# Designing a nanobody against a thiamine-binding domain protein

The target is a thiamine-binding protein domain-containing protein from Bacillota, and the sequence used may be a single domain of it. The site spans one face of a helix, the loop after it and the adjoining strand, plus part of another helix. Every structure and outcome here is a prediction, with no binding measurements behind it.

Target sequence: MAVLQINVTPLGTEESSISSFVSEACKIARDKGLKFEVNPMSTVIEGHQSELFDVAQKMHEMPFQMGANRVITSITIDERTDKQTDMENMVEAVTQKLD

Starting nanobody (VHH): QVQLVESGGGLVQPGGSLRLSCAASGSSSFYLGRGWYRQAPGKQRELVAHIFFDGSTDYADSVKGRFTISRDNAKNTVYLQMNSLKPEDTAVYYCNEEHLERRGLSLRYDPDYDSWGQGTQVTVSS

This is the structural model for those sequences.
Amino acid sequence: MAVLQINVTPLGTEESSISSFVSEACKIARDKGLKFEVNPMSTVIEGHQSELFDVAQKMHEMPFQMGANRVITSITIDERTDKQTDMENMVEAVTQKLD
Amino acid sequence: QVQLVESGGGLVQPGGSLRLSCAASGSSSFYLGRGWYRQAPGKQRELVAHIFFDGSTDYADSVKGRFTISRDNAKNTVYLQMNSLKPEDTAVYYCNEEHLERRGLSLRYDPDYDSWGQGTQVTVSS
């Protein structure tokens, strides 16, 4: 299992809001049955590495279908082979140290 | 907590029609979508139809053109109109709601926390 963070910035759209592109990205992740979290700066998705890259590719491609002329996408993936990593464990590790 | 109650199932002859209803009650705030799934004896549960928060729909290939998902937001109810029913449609039909958890400025979806109804039996036989 891995965690992928993605930010997709569509350019050249005339009337589409960022929320429309985020909504379509959520549908892509949901169609794969993946856990995800949408925040103001990015989307974080949990899954197997191959699923995550497939979803990320679809999220990058989707804005062109919605009228974008240029898409800039940033991807960060975190995977380790000695322990299981997920979104909640990563946050809880920091939260426990703050207490 | 959202509670989902299915109704409208029953026994029907091949070629007949049924309309399933799924009423949601309780603390329902944010959701990604609602759907109908079915499970026949000895088979895995499968998606039948789904409606997203924005109203867009998706259907299994086996039901396209025969089934229609719809919703009434005022009644907090999702419907499945099933036409041209076949014996292969015999199953327990479940509705679900894909809960979105608000976490400050973010929304989280975890399929392990989907809400499910108890199911309603649909039987198609001559």

Residues are numbered sequentially along each chain, without an antibody numbering scheme. Each design makes one edit to the nanobody and is compared with the baseline, the best design so far.

## The CDR1 and CDR3 loops

With G33A in CDR1, computed binding stays about the same. The binder's Gly33 has no steady contact, and the added methyl group only grazes the target's Arg30. Elsewhere, the binder's Asp54 gains a hydrogen bond to target Ser23, while its Tyr37 loses one to Arg30. The glycine stays.

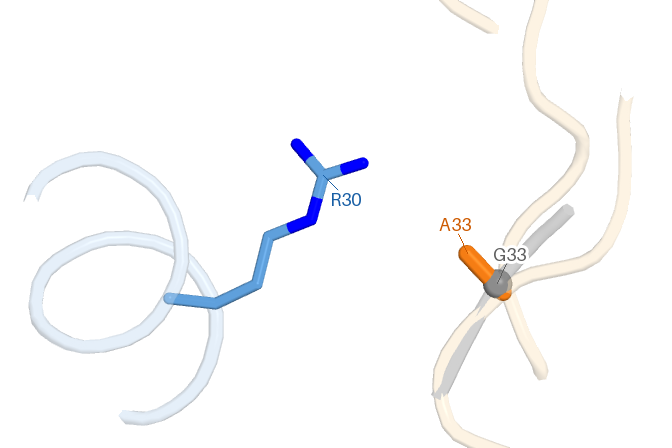
G33A beside target Arg30, with the old side chain gray, the new one orange and target residues blue. Here and below, any dashes link polar atoms that lie close in one sampled model; a bond that most other predictions lack is treated as absent in the text.

Next door, L32D is predicted to impair binding. The binder's Leu32 packs against target Arg30 and Phe36, whereas aspartate holds no steady contact, and the binder's Asp54 loses its salt bridge to target Lys27. Even near an arginine, this position seems to need nonpolar packing more than negative charge.

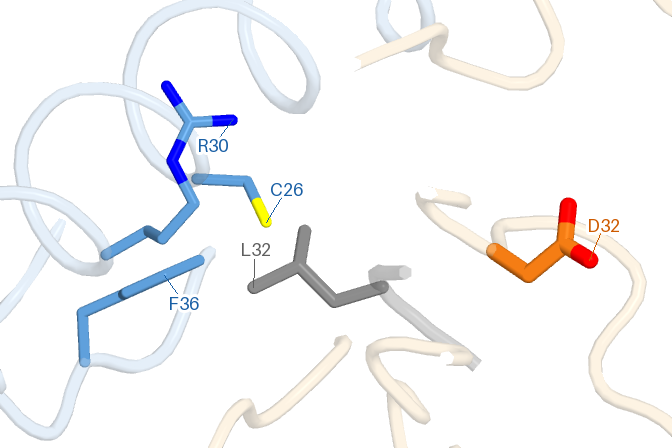
L32D with target Cys26, Arg30 and Phe36.

L107I, in CDR3, leaves predicted binding essentially unchanged. Both isomers make a backbone-to-backbone hydrogen bond with target Val38, an interaction that needs no particular side chain. The binder's Arg103 and Arg108 lose their salt bridges to target Glu88 at no evident net cost. The edit is not kept.

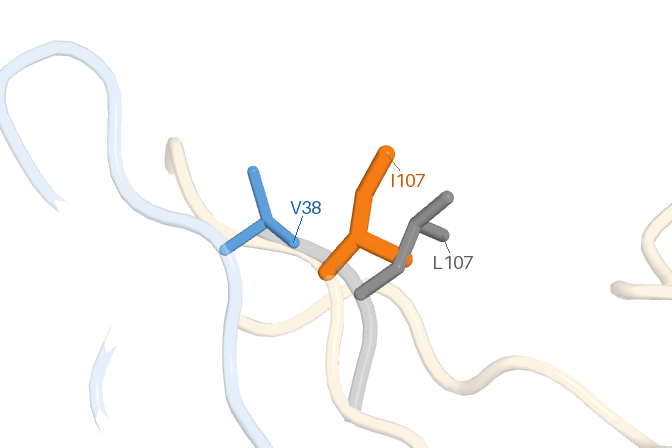
L107I with target Val38.

D114V, later in CDR3, makes a better predicted binder. Neither aspartate nor valine steadily touches the target, so direct contacts do not explain the gain. The effect may come through the loop's shape, since the binder's Tyr109 now packs against target Arg30 and its Pro111 against target Leu34. Its Asp58 also no longer sits close to the like-charged target Asp31. This design becomes the baseline.

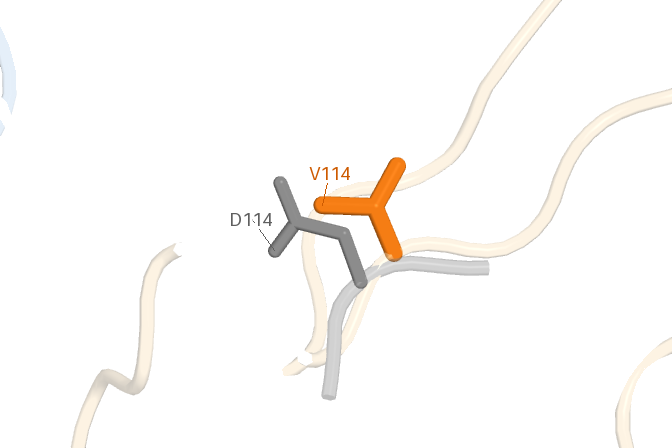
D114V, with no target residue near enough to be drawn.

## The helix face and the end of the strand

Computed binding goes down with F52L in CDR2. The binder's Phe52 lies against target Lys27 and Arg30, whose long side chains offer nonpolar surface beneath their charged tips. Leucine reaches both, but probably covers them less well than a flat ring, and the binder's His50 stops packing against Arg30.

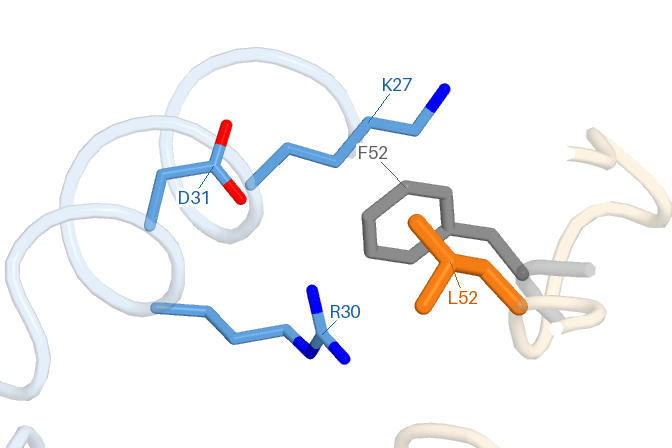
F52L with target Lys27, Arg30 and Asp31.

L105Y in CDR3 has no clear effect on predicted binding. Tyrosine rests on target Pro40 as leucine does, and its ring and hydroxyl find no new partner. The position appears to accept either bulky side chain, and the baseline keeps leucine.

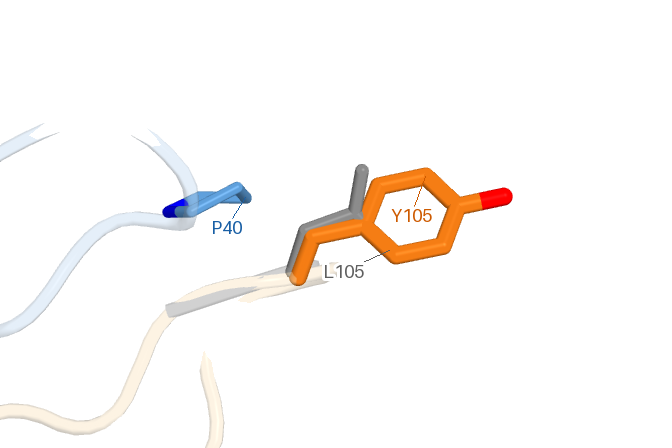
L105Y with target Pro40.

E98V, at the base of CDR3, gives a far poorer predicted binder. The binder's Glu98 forms a salt bridge with target Arg30, which a short, nonpolar valine cannot do. The variant has no reliably modelled placement on the target, so its contacts cannot be read.

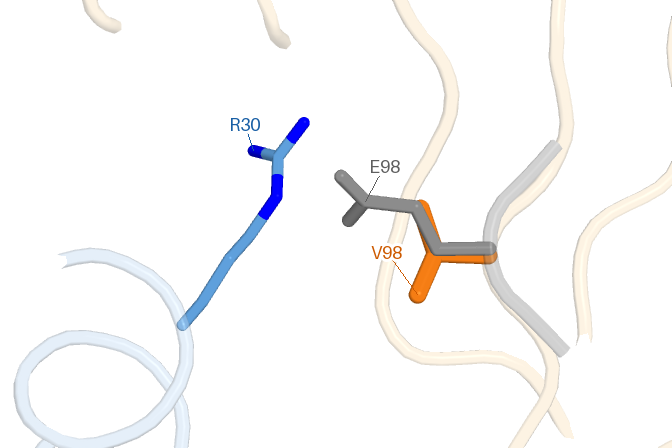
E98V with target Arg30.

With E98Q at the same position, computed binding also goes down sharply. Glutamine is about the size of glutamate and still hydrogen-bonds to target Arg30, but it is neutral. Together with the valine result, this suggests that the negative charge itself matters, so Glu98 stays.

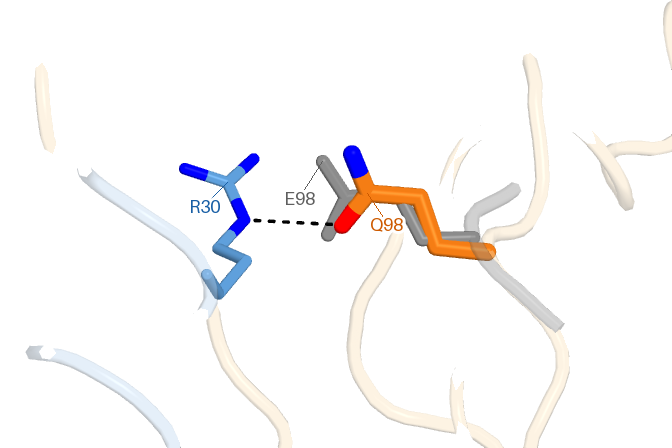
E98Q with target Arg30.

Back in CDR1, L32M is predicted to improve binding. Where leucine touches target Arg30 and Phe36, methionine packs against Cys26, Lys27 and Arg30, all on the helix. Its longer, flexible chain probably fits that surface better while keeping the nonpolar character that aspartate lacks. Met32 joins Val114 in the new baseline.

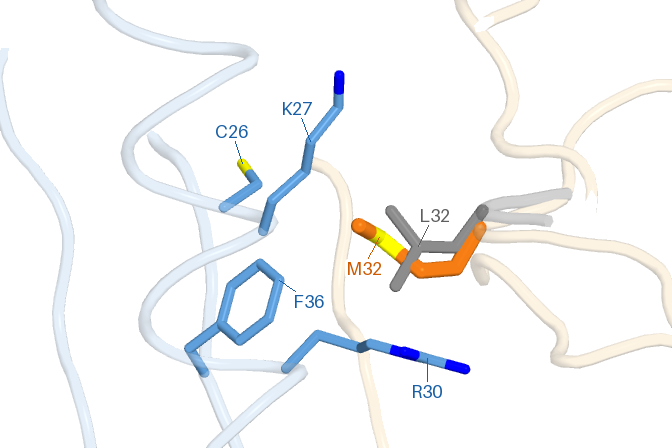
L32M with target Cys26, Lys27, Arg30 and Phe36.

## The target's loop and the helix before it

D110Y in CDR3 yields about the same computed binding. The binder's Asp110 packs against target Lys35 and forms a salt bridge with it. Tyrosine keeps the packing and trades the bridge for a hydrogen bond to target Glu88, while the binder's Ser106 gains one to target Asn39. These changes may cancel out, and the edit is not carried forward.

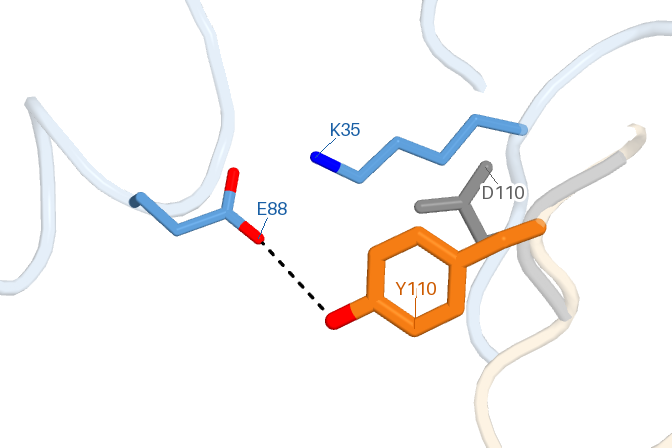
D110Y with target Lys35 and Glu88.

F52K in CDR2 is predicted to impair binding severely. The ring that covers target Lys27 and Arg30 is gone, and no dependable bound arrangement emerges. A likely reason is that lysine both gives up the flat packing surface and brings a positive charge toward two positive side chains.

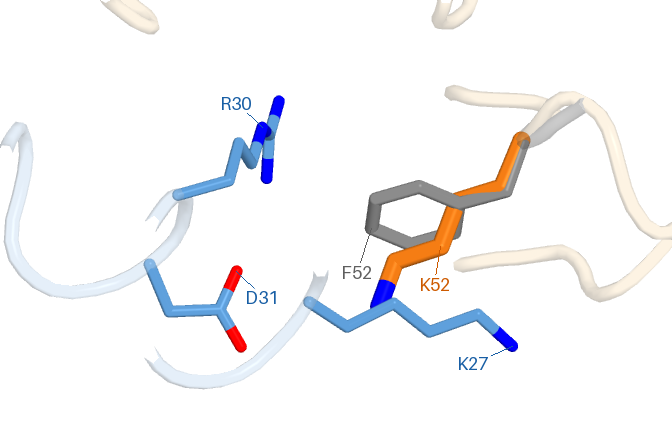
F52K overlaid on the baseline's pose, with target Lys27, Arg30 and Asp31.

The CDR3 edit P111G makes a poorer predicted binder. The binder's Pro111 nestles against target Gly33, Leu34 and Lys35, but glycine has no side chain and keeps no steady contact. Swapping a rigid residue for a very flexible one may also loosen CDR3.

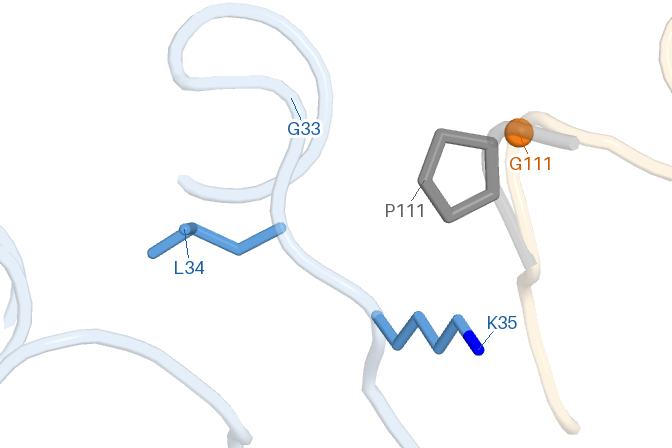
P111G with target Gly33, Leu34 and Lys35.

Computed binding goes down steeply with Y109D, also in CDR3. The binder's Tyr109 packs against target Arg30 and Phe36, and its backbone hydrogen-bonds to that of Phe36. With aspartate, the complex cannot be modelled with confidence. A small, charged group is presumably a poor substitute for a ring spanning helix and strand.

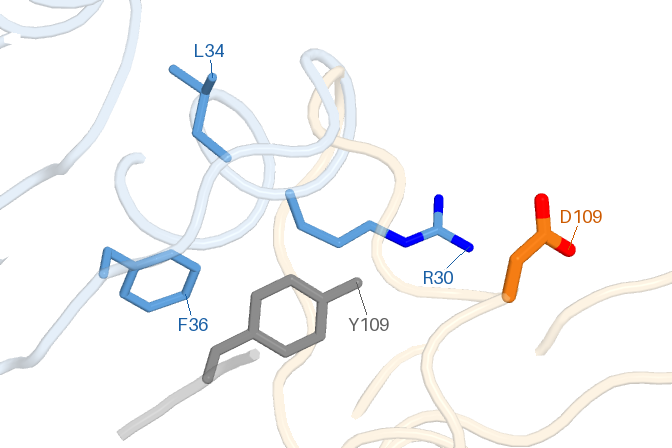
Y109D overlaid on the baseline's pose, with target Arg30, Leu34 and Phe36.

Y109H is predicted to impair binding too, though less than aspartate does. Histidine retains the packing against target Arg30 and Phe36 and the backbone hydrogen bond, so the contacts alone do not explain the loss. Its smaller, more polar ring may fill the space less well than tyrosine's.

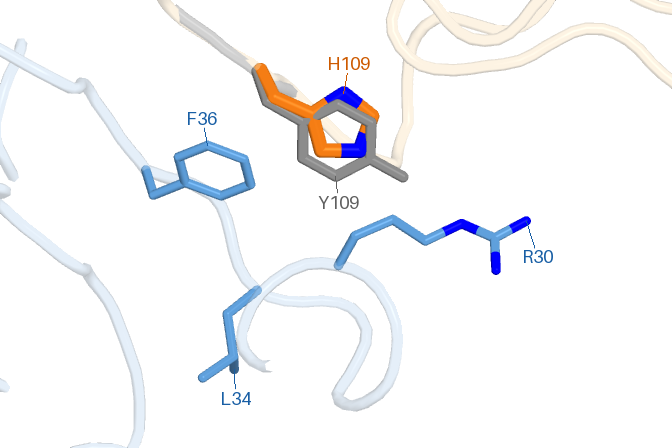
Y109H with target Arg30, Leu34 and Phe36.

In CDR2, F52M produces a poorer predicted binder. Methionine touches target Arg30 but gives up Lys27. The binder's Met32 also shifts from Lys27 toward target Phe36, and its His50 no longer packs against Arg30. With leucine, lysine and methionine all falling short, the aromatic ring looks important at position 52.

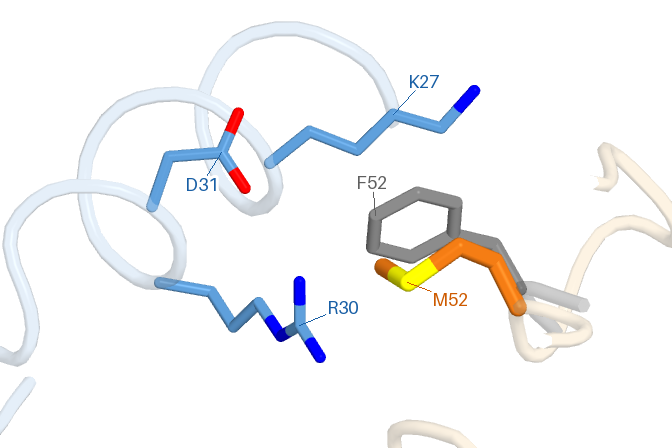
F52M with target Lys27, Arg30 and Asp31.

Predicted binding holds steady with S56T, also in CDR2. Serine and threonine each carry a hydroxyl, and each hydrogen-bonds to target Lys27. The extra methyl group adds no contact, and the baseline keeps serine.

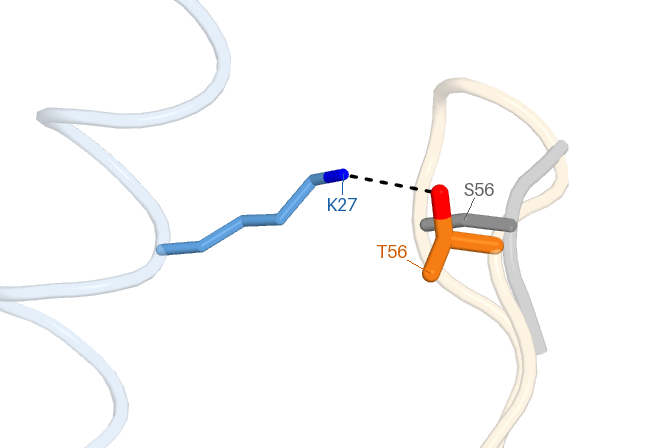
S56T with target Lys27.

## CDR3 along the strand and loop

With L107F, computed binding goes up. Phenylalanine preserves the backbone hydrogen bond to target Val38 and adds packing against Val38 and Cys26. The larger ring seems to reach a nonpolar patch between strand and helix that leucine and isoleucine leave unused. The binder's Ser106 switches its hydrogen bond from target Glu37 to Asn39, and its His50 loses packing against target Arg30. Phe107 enters the baseline.

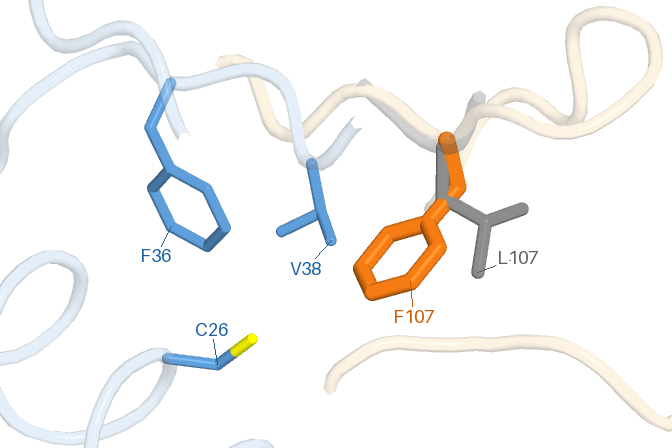
L107F with target Cys26, Phe36 and Val38.

Y109V gives a much poorer predicted binder. Valine keeps both the backbone hydrogen bond and the packing with target Phe36, but no longer reaches target Arg30. Nonpolar character alone appears insufficient. Taken with aspartate and histidine, this points to a need for a large ring that covers both target residues.

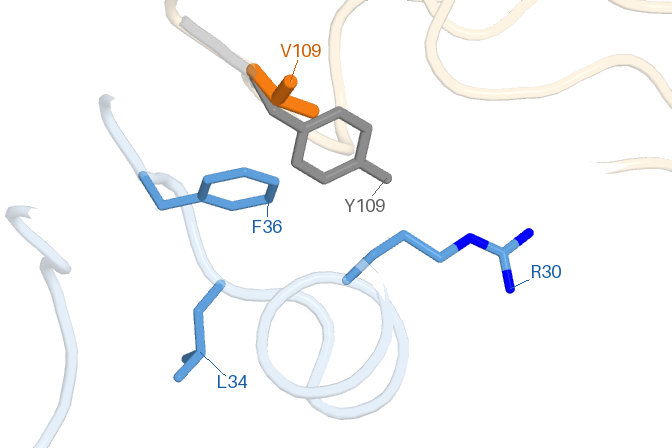
Y109V with target Arg30, Leu34 and Phe36.

P111N is predicted to impair binding. Asparagine touches target Gly33 and hydrogen-bonds to its backbone, but loses proline's contacts with Leu34 and Lys35. The binder's Phe53 also leaves target Cys26, while its His50 regains packing against Arg30. As with glycine, the loss probably reflects proline's broader packing, its rigidity or both.

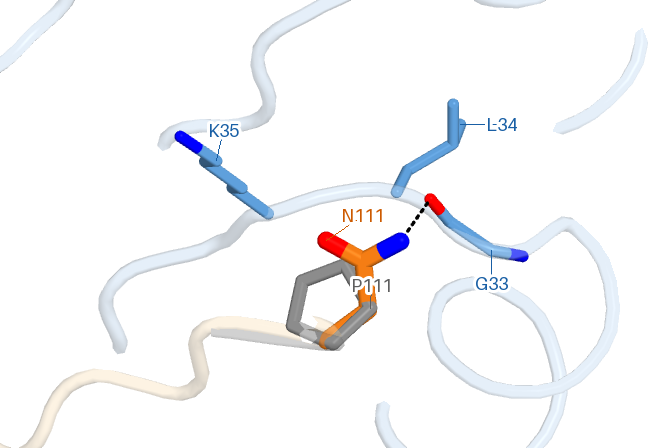
P111N with target Gly33, Leu34 and Lys35.

## What this target wants from a binder

The best design carries L32M, L107F and D114V. It is a far better predicted binder than the starting nanobody, and its interface is modelled with confidence.

Final sequence: QVQLVESGGGLVQPGGSLRLSCAASGSSSFYMGRGWYRQAPGKQRELVAHIFFDGSTDYADSVKGRFTISRDNAKNTVYLQMNSLKPEDTAVYYCNEEHLERRGLSFRYDPDYVSWGQGTQVTVSS

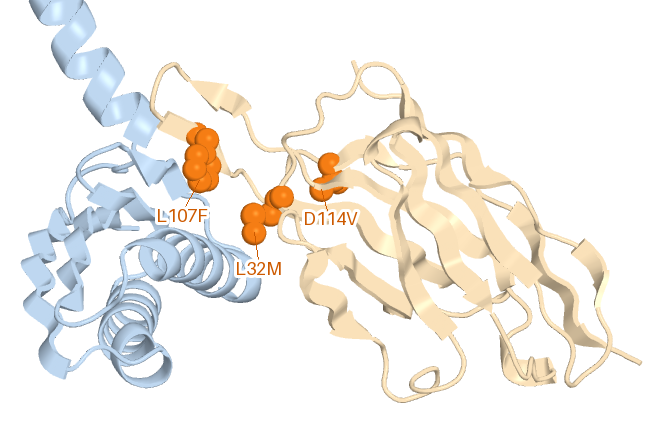
The final complex, with the target pale blue, the binder pale orange and side chains that differ from the start as orange spheres.

The predictions favor a binder that surrounds the target's Arg30 with a negative charge and close packing. On the binder, that means glutamate at 98 for the salt bridge, phenylalanine at 52 across Lys27 and Arg30, methionine at 32 along the helix, and tyrosine at 109 spanning Arg30 and Phe36.

They also favor a CDR3 that pairs with the backbone of target Phe36 and Val38, with phenylalanine at 107 reaching toward Cys26 and proline at 111 against the target's loop. Valine is preferred to aspartate at 114, apparently for indirect reasons. Binder positions 33, 56, 105 and 110 each tolerate the one alternative tried.

The changes to avoid, by these predictions, are removing the charge at 98, replacing the rings at 52 or 109 with smaller or charged side chains, putting aspartate at 32, and giving up the proline at 111.